# Designing an antibody against a DUF2783 domain-containing protein

Target, from Rhodospirillaceae bacterium: MPTNRDIFTNANELIKEHGEDASIYAAMMADELLDQGDMDGVAVWKRILKAVDELLSEDRPEGTKVH

Starting Fv, with heavy (H:) and light (L:) chains each numbered sequentially: VH: QVQLLQGGAGLLKPSETLSLTCAVYGGSVSDFYWSWIRQPPGKGLEWIGEITKSRRTKYNPSLESRISISVDTSKNQVFLRVRFVTAADTAVYFCSGRGYEPESLRLVDIWGQGTMVTVSS VL: DIVMTQSPLSLPVTPGEPASISCRSSQSFDEIDLYWRLVWYLQKPGQAPHLLIYLASIRASGVPGRFSGSGSGTDFTLKISRVEVEDVGVYYCMQGAQGVGTFGQGTKLEIK

All structures and binding effects here are inferred by computation, not observed.

## The heavy-chain loops and CDR-L1

What does H:Y100→V + L:D30→F do?

Prediction: Binding is much weaker in the model. In CDR-H3, H:Y100 rests against target I24 and M28 and hydrogen-bonds to D31, while L:D30 only grazes target K46. The variant has no reliable pose. Valine lacks tyrosine's reach and hydroxyl, a plausible cause, though either replacement could contribute.

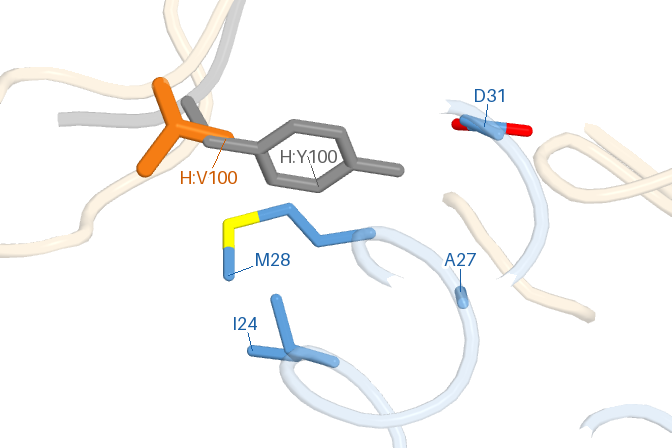
H:Y100→V overlaid on the parent's pose near target I24, M28 and D31, with the old side chain gray, the new orange and the target blue. Only one of the repeated predictions is pictured each time, with dashes for its possible hydrogen bonds; some don't hold up in repeat predictions, and the text doesn't count them.

How does H:S54→W + L:D33→G fare?

Prediction: The modelled interface deteriorates sharply. H:S54 in CDR-H2 hydrogen-bonds to target D35 through both backbone and hydroxyl, whereas L:D33 has no lasting contact. No dependable pose emerges, perhaps because tryptophan cannot fit where serine does.

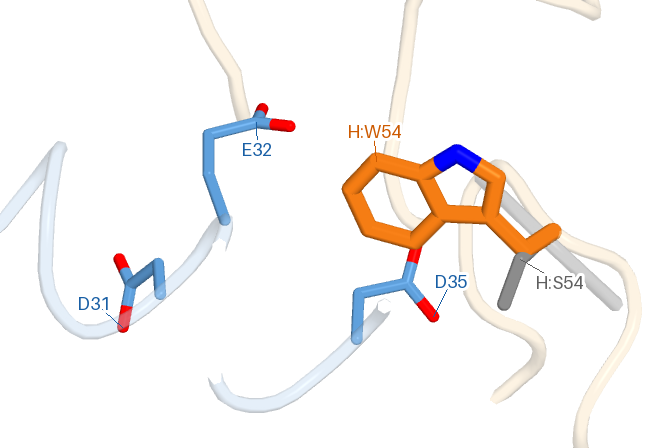
H:S54→W overlaid on the parent's pose near target E32 and D35.

What follows from H:L105→Y + L:Y35→N + L:R37→N?

Prediction: The variant is predicted to bind more weakly. H:L105 lies against target H18, Y25 and M28; tyrosine loses H18. L:N35 gains packing and a backbone hydrogen bond at target A27, while L:37 stays uninvolved. The pose moves, and H:Y100 and L:L55 leave target I24, so lost packing may outweigh the gain.

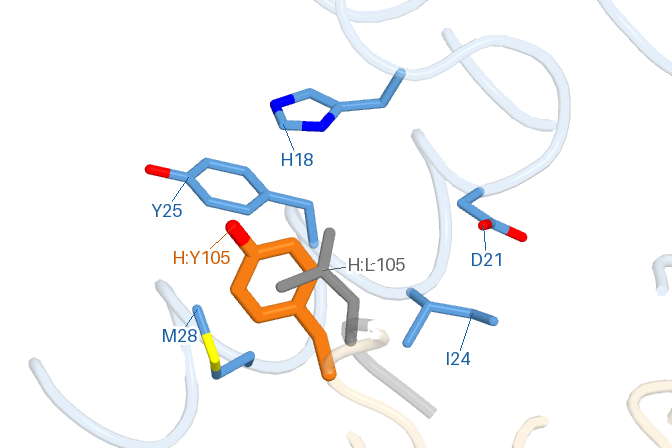
H:L105→Y beside target H18, Y25 and M28.

What about H:S104→A + L:D33→S + L:L34→E?

Prediction: The predicted effect is strongly negative. H:S104 merely brushes target D21, and neither CDR-L1 residue has a stable contact. These contacts do not explain why the variant cannot be placed reliably.

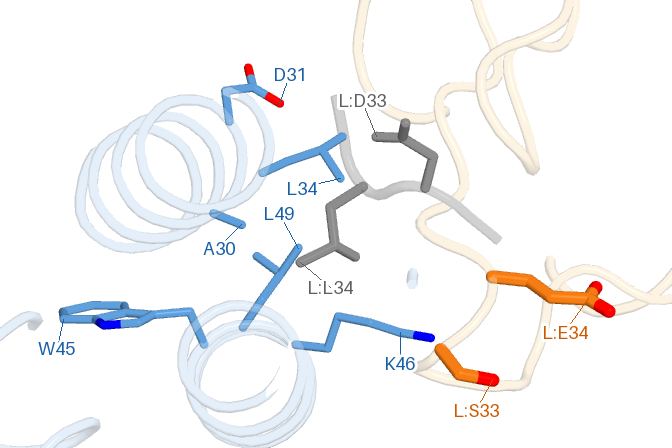
L:D33→S + L:L34→E overlaid on the parent's pose near target A30, D31 and K46.

## Around the binder's arginines

The parent is still the starting design. How does it take H:R106→K + L:L34→V?

Prediction: Predicted binding is weaker. H:R106 forms a salt bridge with target D21 and leans on I24. Lysine keeps the charge but neither contact, suggesting that arginine's reach and broad charged tip matter. L:V34 gains packing on target A30 and K46, apparently too little to compensate.

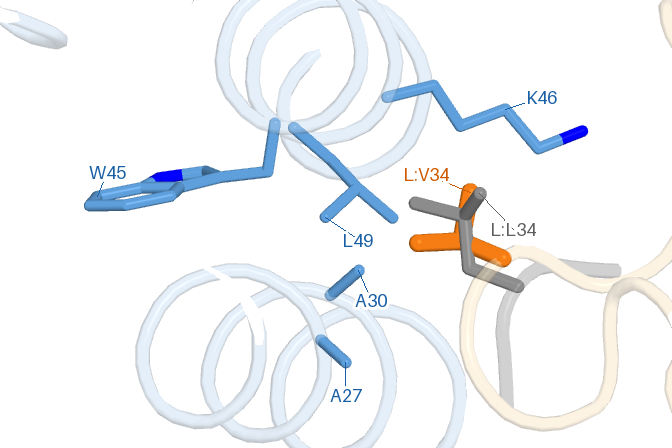
L:L34→V beside target A30 and K46.

What happens with H:R56→Y + L:R37→I?

Prediction: The pair is predicted to impair binding severely. H:R56 hydrogen-bonds to the backbone of target D35, while L:R37 has no persistent partner. The variant's pose is uncertain; removing positive charge near an acidic patch may contribute.

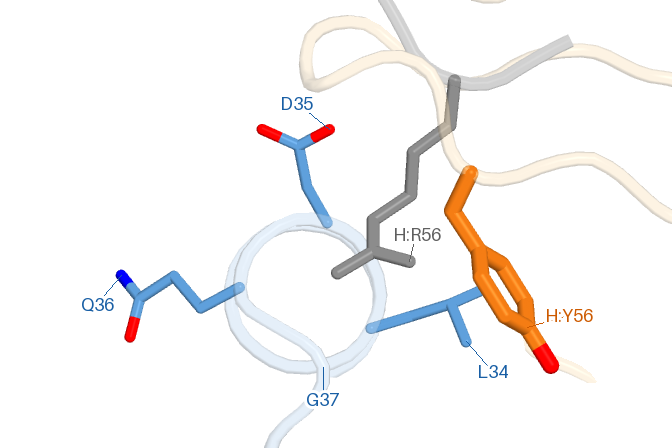
H:R56→Y near target D35 and Q36.

Where does H:T52→V + L:Y35→E + L:Y54→H lead?

Prediction: Predicted binding is far weaker. H:T52 packs against target D35 and hydrogen-bonds to it, framework residue L:Y54 covers target I24, and L:Y35 has no regular contact. No trustworthy pose results. Valine lacks threonine's hydroxyl and histidine offers less hydrophobic surface than tyrosine, but their effects cannot be separated.

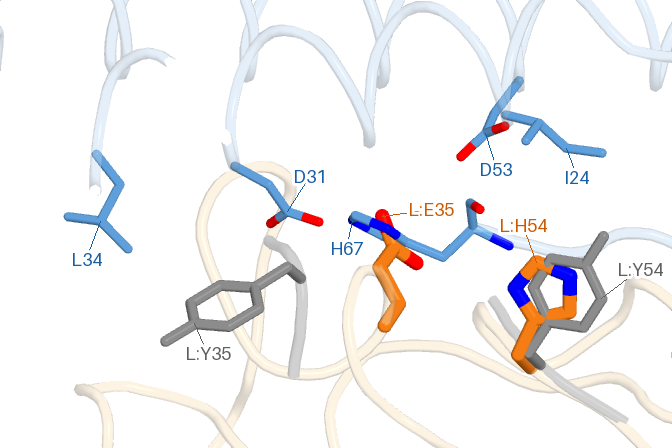
L:Y35→E + L:Y54→H overlaid on the parent's pose near target I24, D31 and D53.

What comes of H:R106→I + L:R37→M?

Prediction: The modelled interface deteriorates. Like lysine, isoleucine at H:106 holds neither target D21 nor I24, and L:M37 finds no partner. The pose shifts and L:L55 slips off target I24, consistent with H:R106 anchoring this edge.

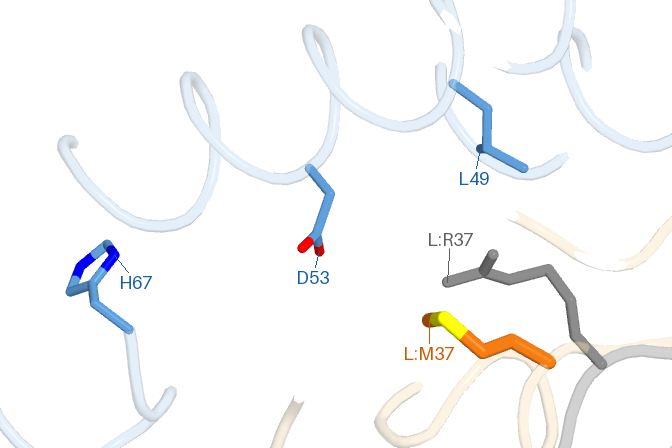
L:R37→M with target L49, D53 and H67.

And L:L34→W + L:R37→L?

Prediction: The predicted effect is negative. Neither position holds the target steadily before or after, so contacts give no explanation. Every variant so far lacking L:R37 has fared worse, though always with other replacements present.

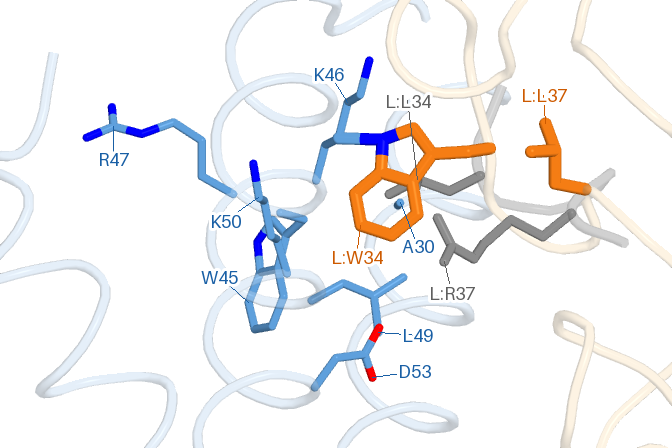
L:L34→W + L:R37→L with target K46, L49 and K50.

## The acidic patch and its neighbours

What is the effect of H:Y33→N + L:L34→A + L:W36→Y?

Prediction: This variant is predicted to bind more tightly and becomes the parent. H:Y33's hydrogen bond to the backbone of target D31 disappears, and L:34 remains out of contact. Where L:W36 had no stable contact, tyrosine nestles against target A27, A30 and K46 and hydrogen-bonds to D31's side chain and backbone. L:Y35 also reaches target H67. L:Y36, combining a flat ring with a hydroxyl, is the likeliest contributor, although no trial isolates it.

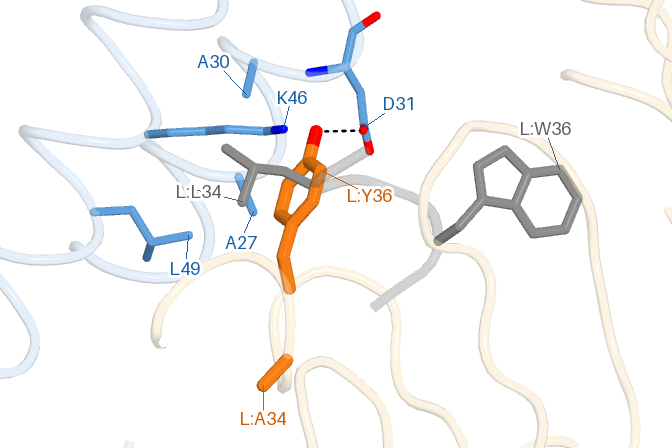
L:W36→Y + L:L34→A near target A27, A30, D31 and K46, with the old binder overlaid on the new pose.

How does this parent respond to H:K53→E + H:R56→Q + L:E31→H?

Prediction: The combination is predicted to impair binding greatly. In the parent, H:K53 pairs with target E32, H:R56 lies against D35 and bonds to its backbone, and L:E31 skims target K50. The variant lacks a credible pose. Glutamate facing E32 would turn attraction into repulsion, probably compounded by losing the arginine.

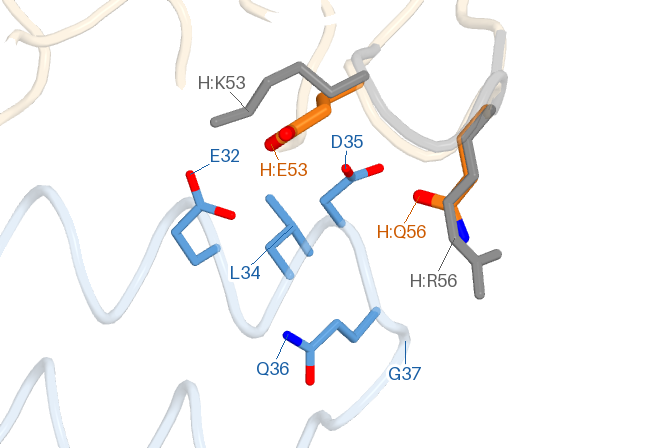
H:R56→Q + H:K53→E overlaid on the parent's pose near target E32 and D35.

What does H:P102→R do alone?

Prediction: The modelled interface improves, and the replacement is carried forward. Proline had no lasting contact, but arginine packs against target M28 and forms a salt bridge with E32. Its long stem and positive tip seem well matched to a methionine beside an acid.

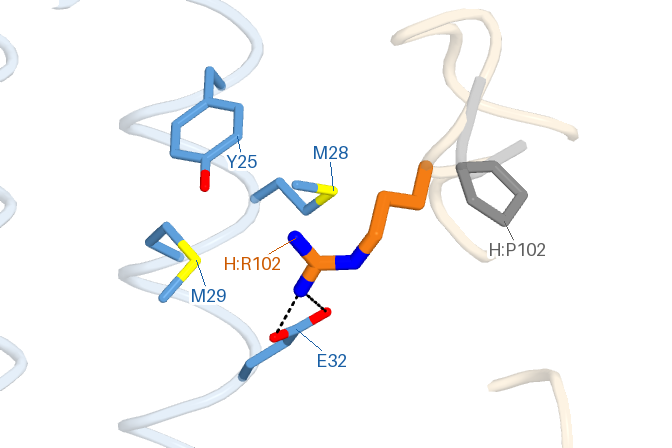
H:P102→R beside target M28 and E32.

What results from H:S54→N + L:D33→Y?

Prediction: The variant is predicted to bind much more weakly. H:N54 gives up serine's hydrogen bonds to target D35 and rests on Q36. H:T52 also loses its bond to D35, though H:N33 gains one. L:D33, which in this parent pairs with target K46, trades that salt bridge for packing on A30 and K46 and a hydrogen bond to D31. L:I32 leaves target K46, and L:Y35 loses a bond to target D53. The new contacts apparently cannot replace these polar anchors.

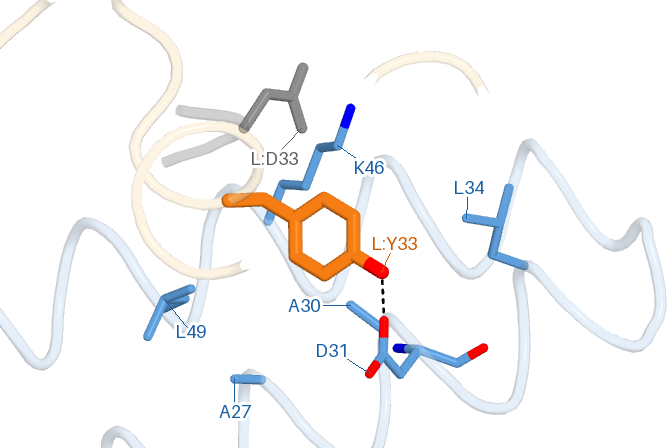
L:D33→Y near target A30, D31 and K46, with the old binder overlaid on the new pose.

How about H:T52→S + H:R102→S + L:Y36→L?

Prediction: The predicted effect is heavily negative. H:S52 still hydrogen-bonds to target D35, but H:S102 loses M28 and E32, and L:L36 retains only target A27. H:Y100 gains a bond to target D31, yet the lost arginine and tyrosine contacts probably dominate.

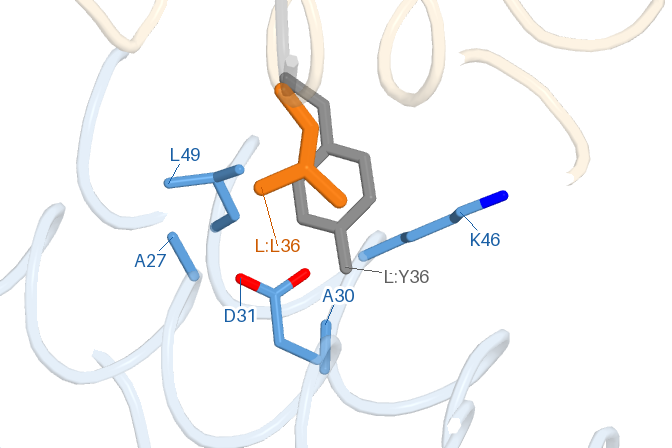
L:Y36→L beside target A27, A30, D31 and K46.

## The hydrophobic patch and the lysine edge

Does H:L105→I make a difference?

Prediction: Predicted binding is weaker. Leucine here touches target H18, D21, Y25 and M28; isoleucine keeps H18 and Y25 and adds I24, but loses D21 and M28. With tyrosine also faring poorly earlier, the site appears to select for shape as well as hydrophobicity.

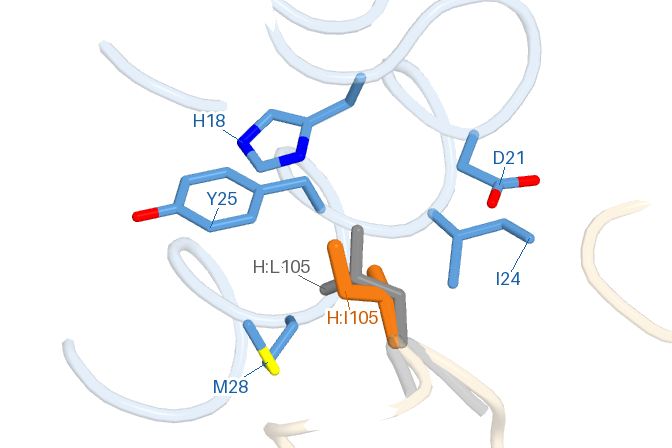
H:L105→I among target H18, D21, I24, Y25 and M28.

What does H:G99→K + L:I32→V bring?

Prediction: Predicted binding is stronger, and both replacements are kept. H:99 has no stable target contact either way, and L:V32 packs against target K46, L49 and K50 just as isoleucine did. Neighbouring L:E31 gains a salt bridge with target K50. A subtle loop adjustment could explain this, but neither replacement can be credited alone.

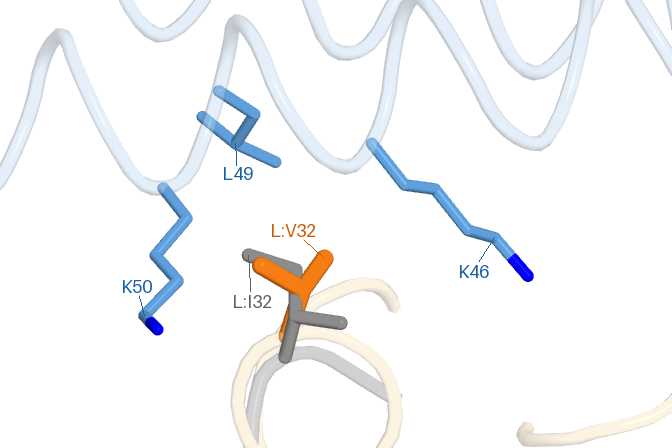
L:I32→V against target K46, L49 and K50.

## What this target wants

The best design carries H:Y33→N + H:G99→K + H:P102→R + L:I32→V + L:L34→A + L:W36→Y. It has a confidently modelled interface and is predicted to bind far more tightly than the start.

Final sequence: VH: QVQLLQGGAGLLKPSETLSLTCAVYGGSVSDFNWSWIRQPPGKGLEWIGEITKSRRTKYNPSLESRISISVDTSKNQVFLRVRFVTAADTAVYFCSGRKYERESLRLVDIWGQGTMVTVSS VL: DIVMTQSPLSLPVTPGEPASISCRSSQSFDEVDAYYRLVWYLQKPGQAPHLLIYLASIRASGVPGRFSGSGSGTDFTLKISRVEVEDVGVYYCMQGAQGVGTFGQGTKLEIK

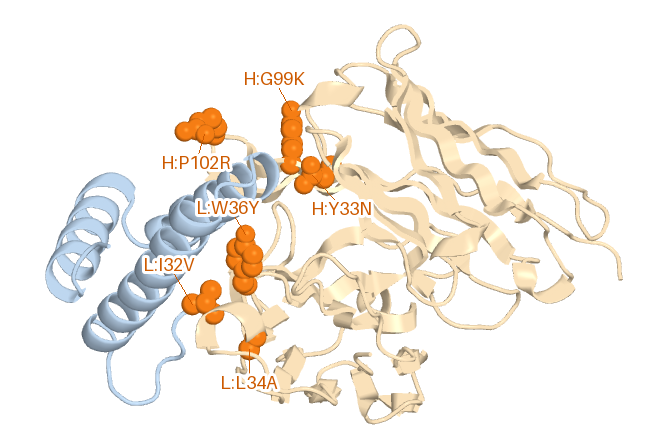
The final complex, with the target pale blue, the binder pale orange and side chains that differ from the start as orange spheres.

The predictions favor hydrophobic cover for target I24, Y25, A27 and M28, shared among H:Y100, H:L105, L:Y54, L:L55 and L:I58. Beside it, tyrosine at L:36 combines packing with hydrogen bonds to target D31.

For the target's acids, they favor arginines: H:R106 at D21, H:R102 at E32 and L:R37, which in the final design pairs with D31. Target D35 suits the small hydroxyl side chains of H:T52 and H:S54, backed by H:R56. At the lysine edge the charges reverse, with L:D33 facing target K46 and L:E31 facing K50, while compact L:V32 packs between them and L:Y35 bonds to target D53.

The predictions argue most directly against isoleucine at H:105. From combined replacements, they also discourage enlarging H:S54, shrinking H:Y100 or L:Y36, removing these salt bridges, and placing an acid opposite target E32.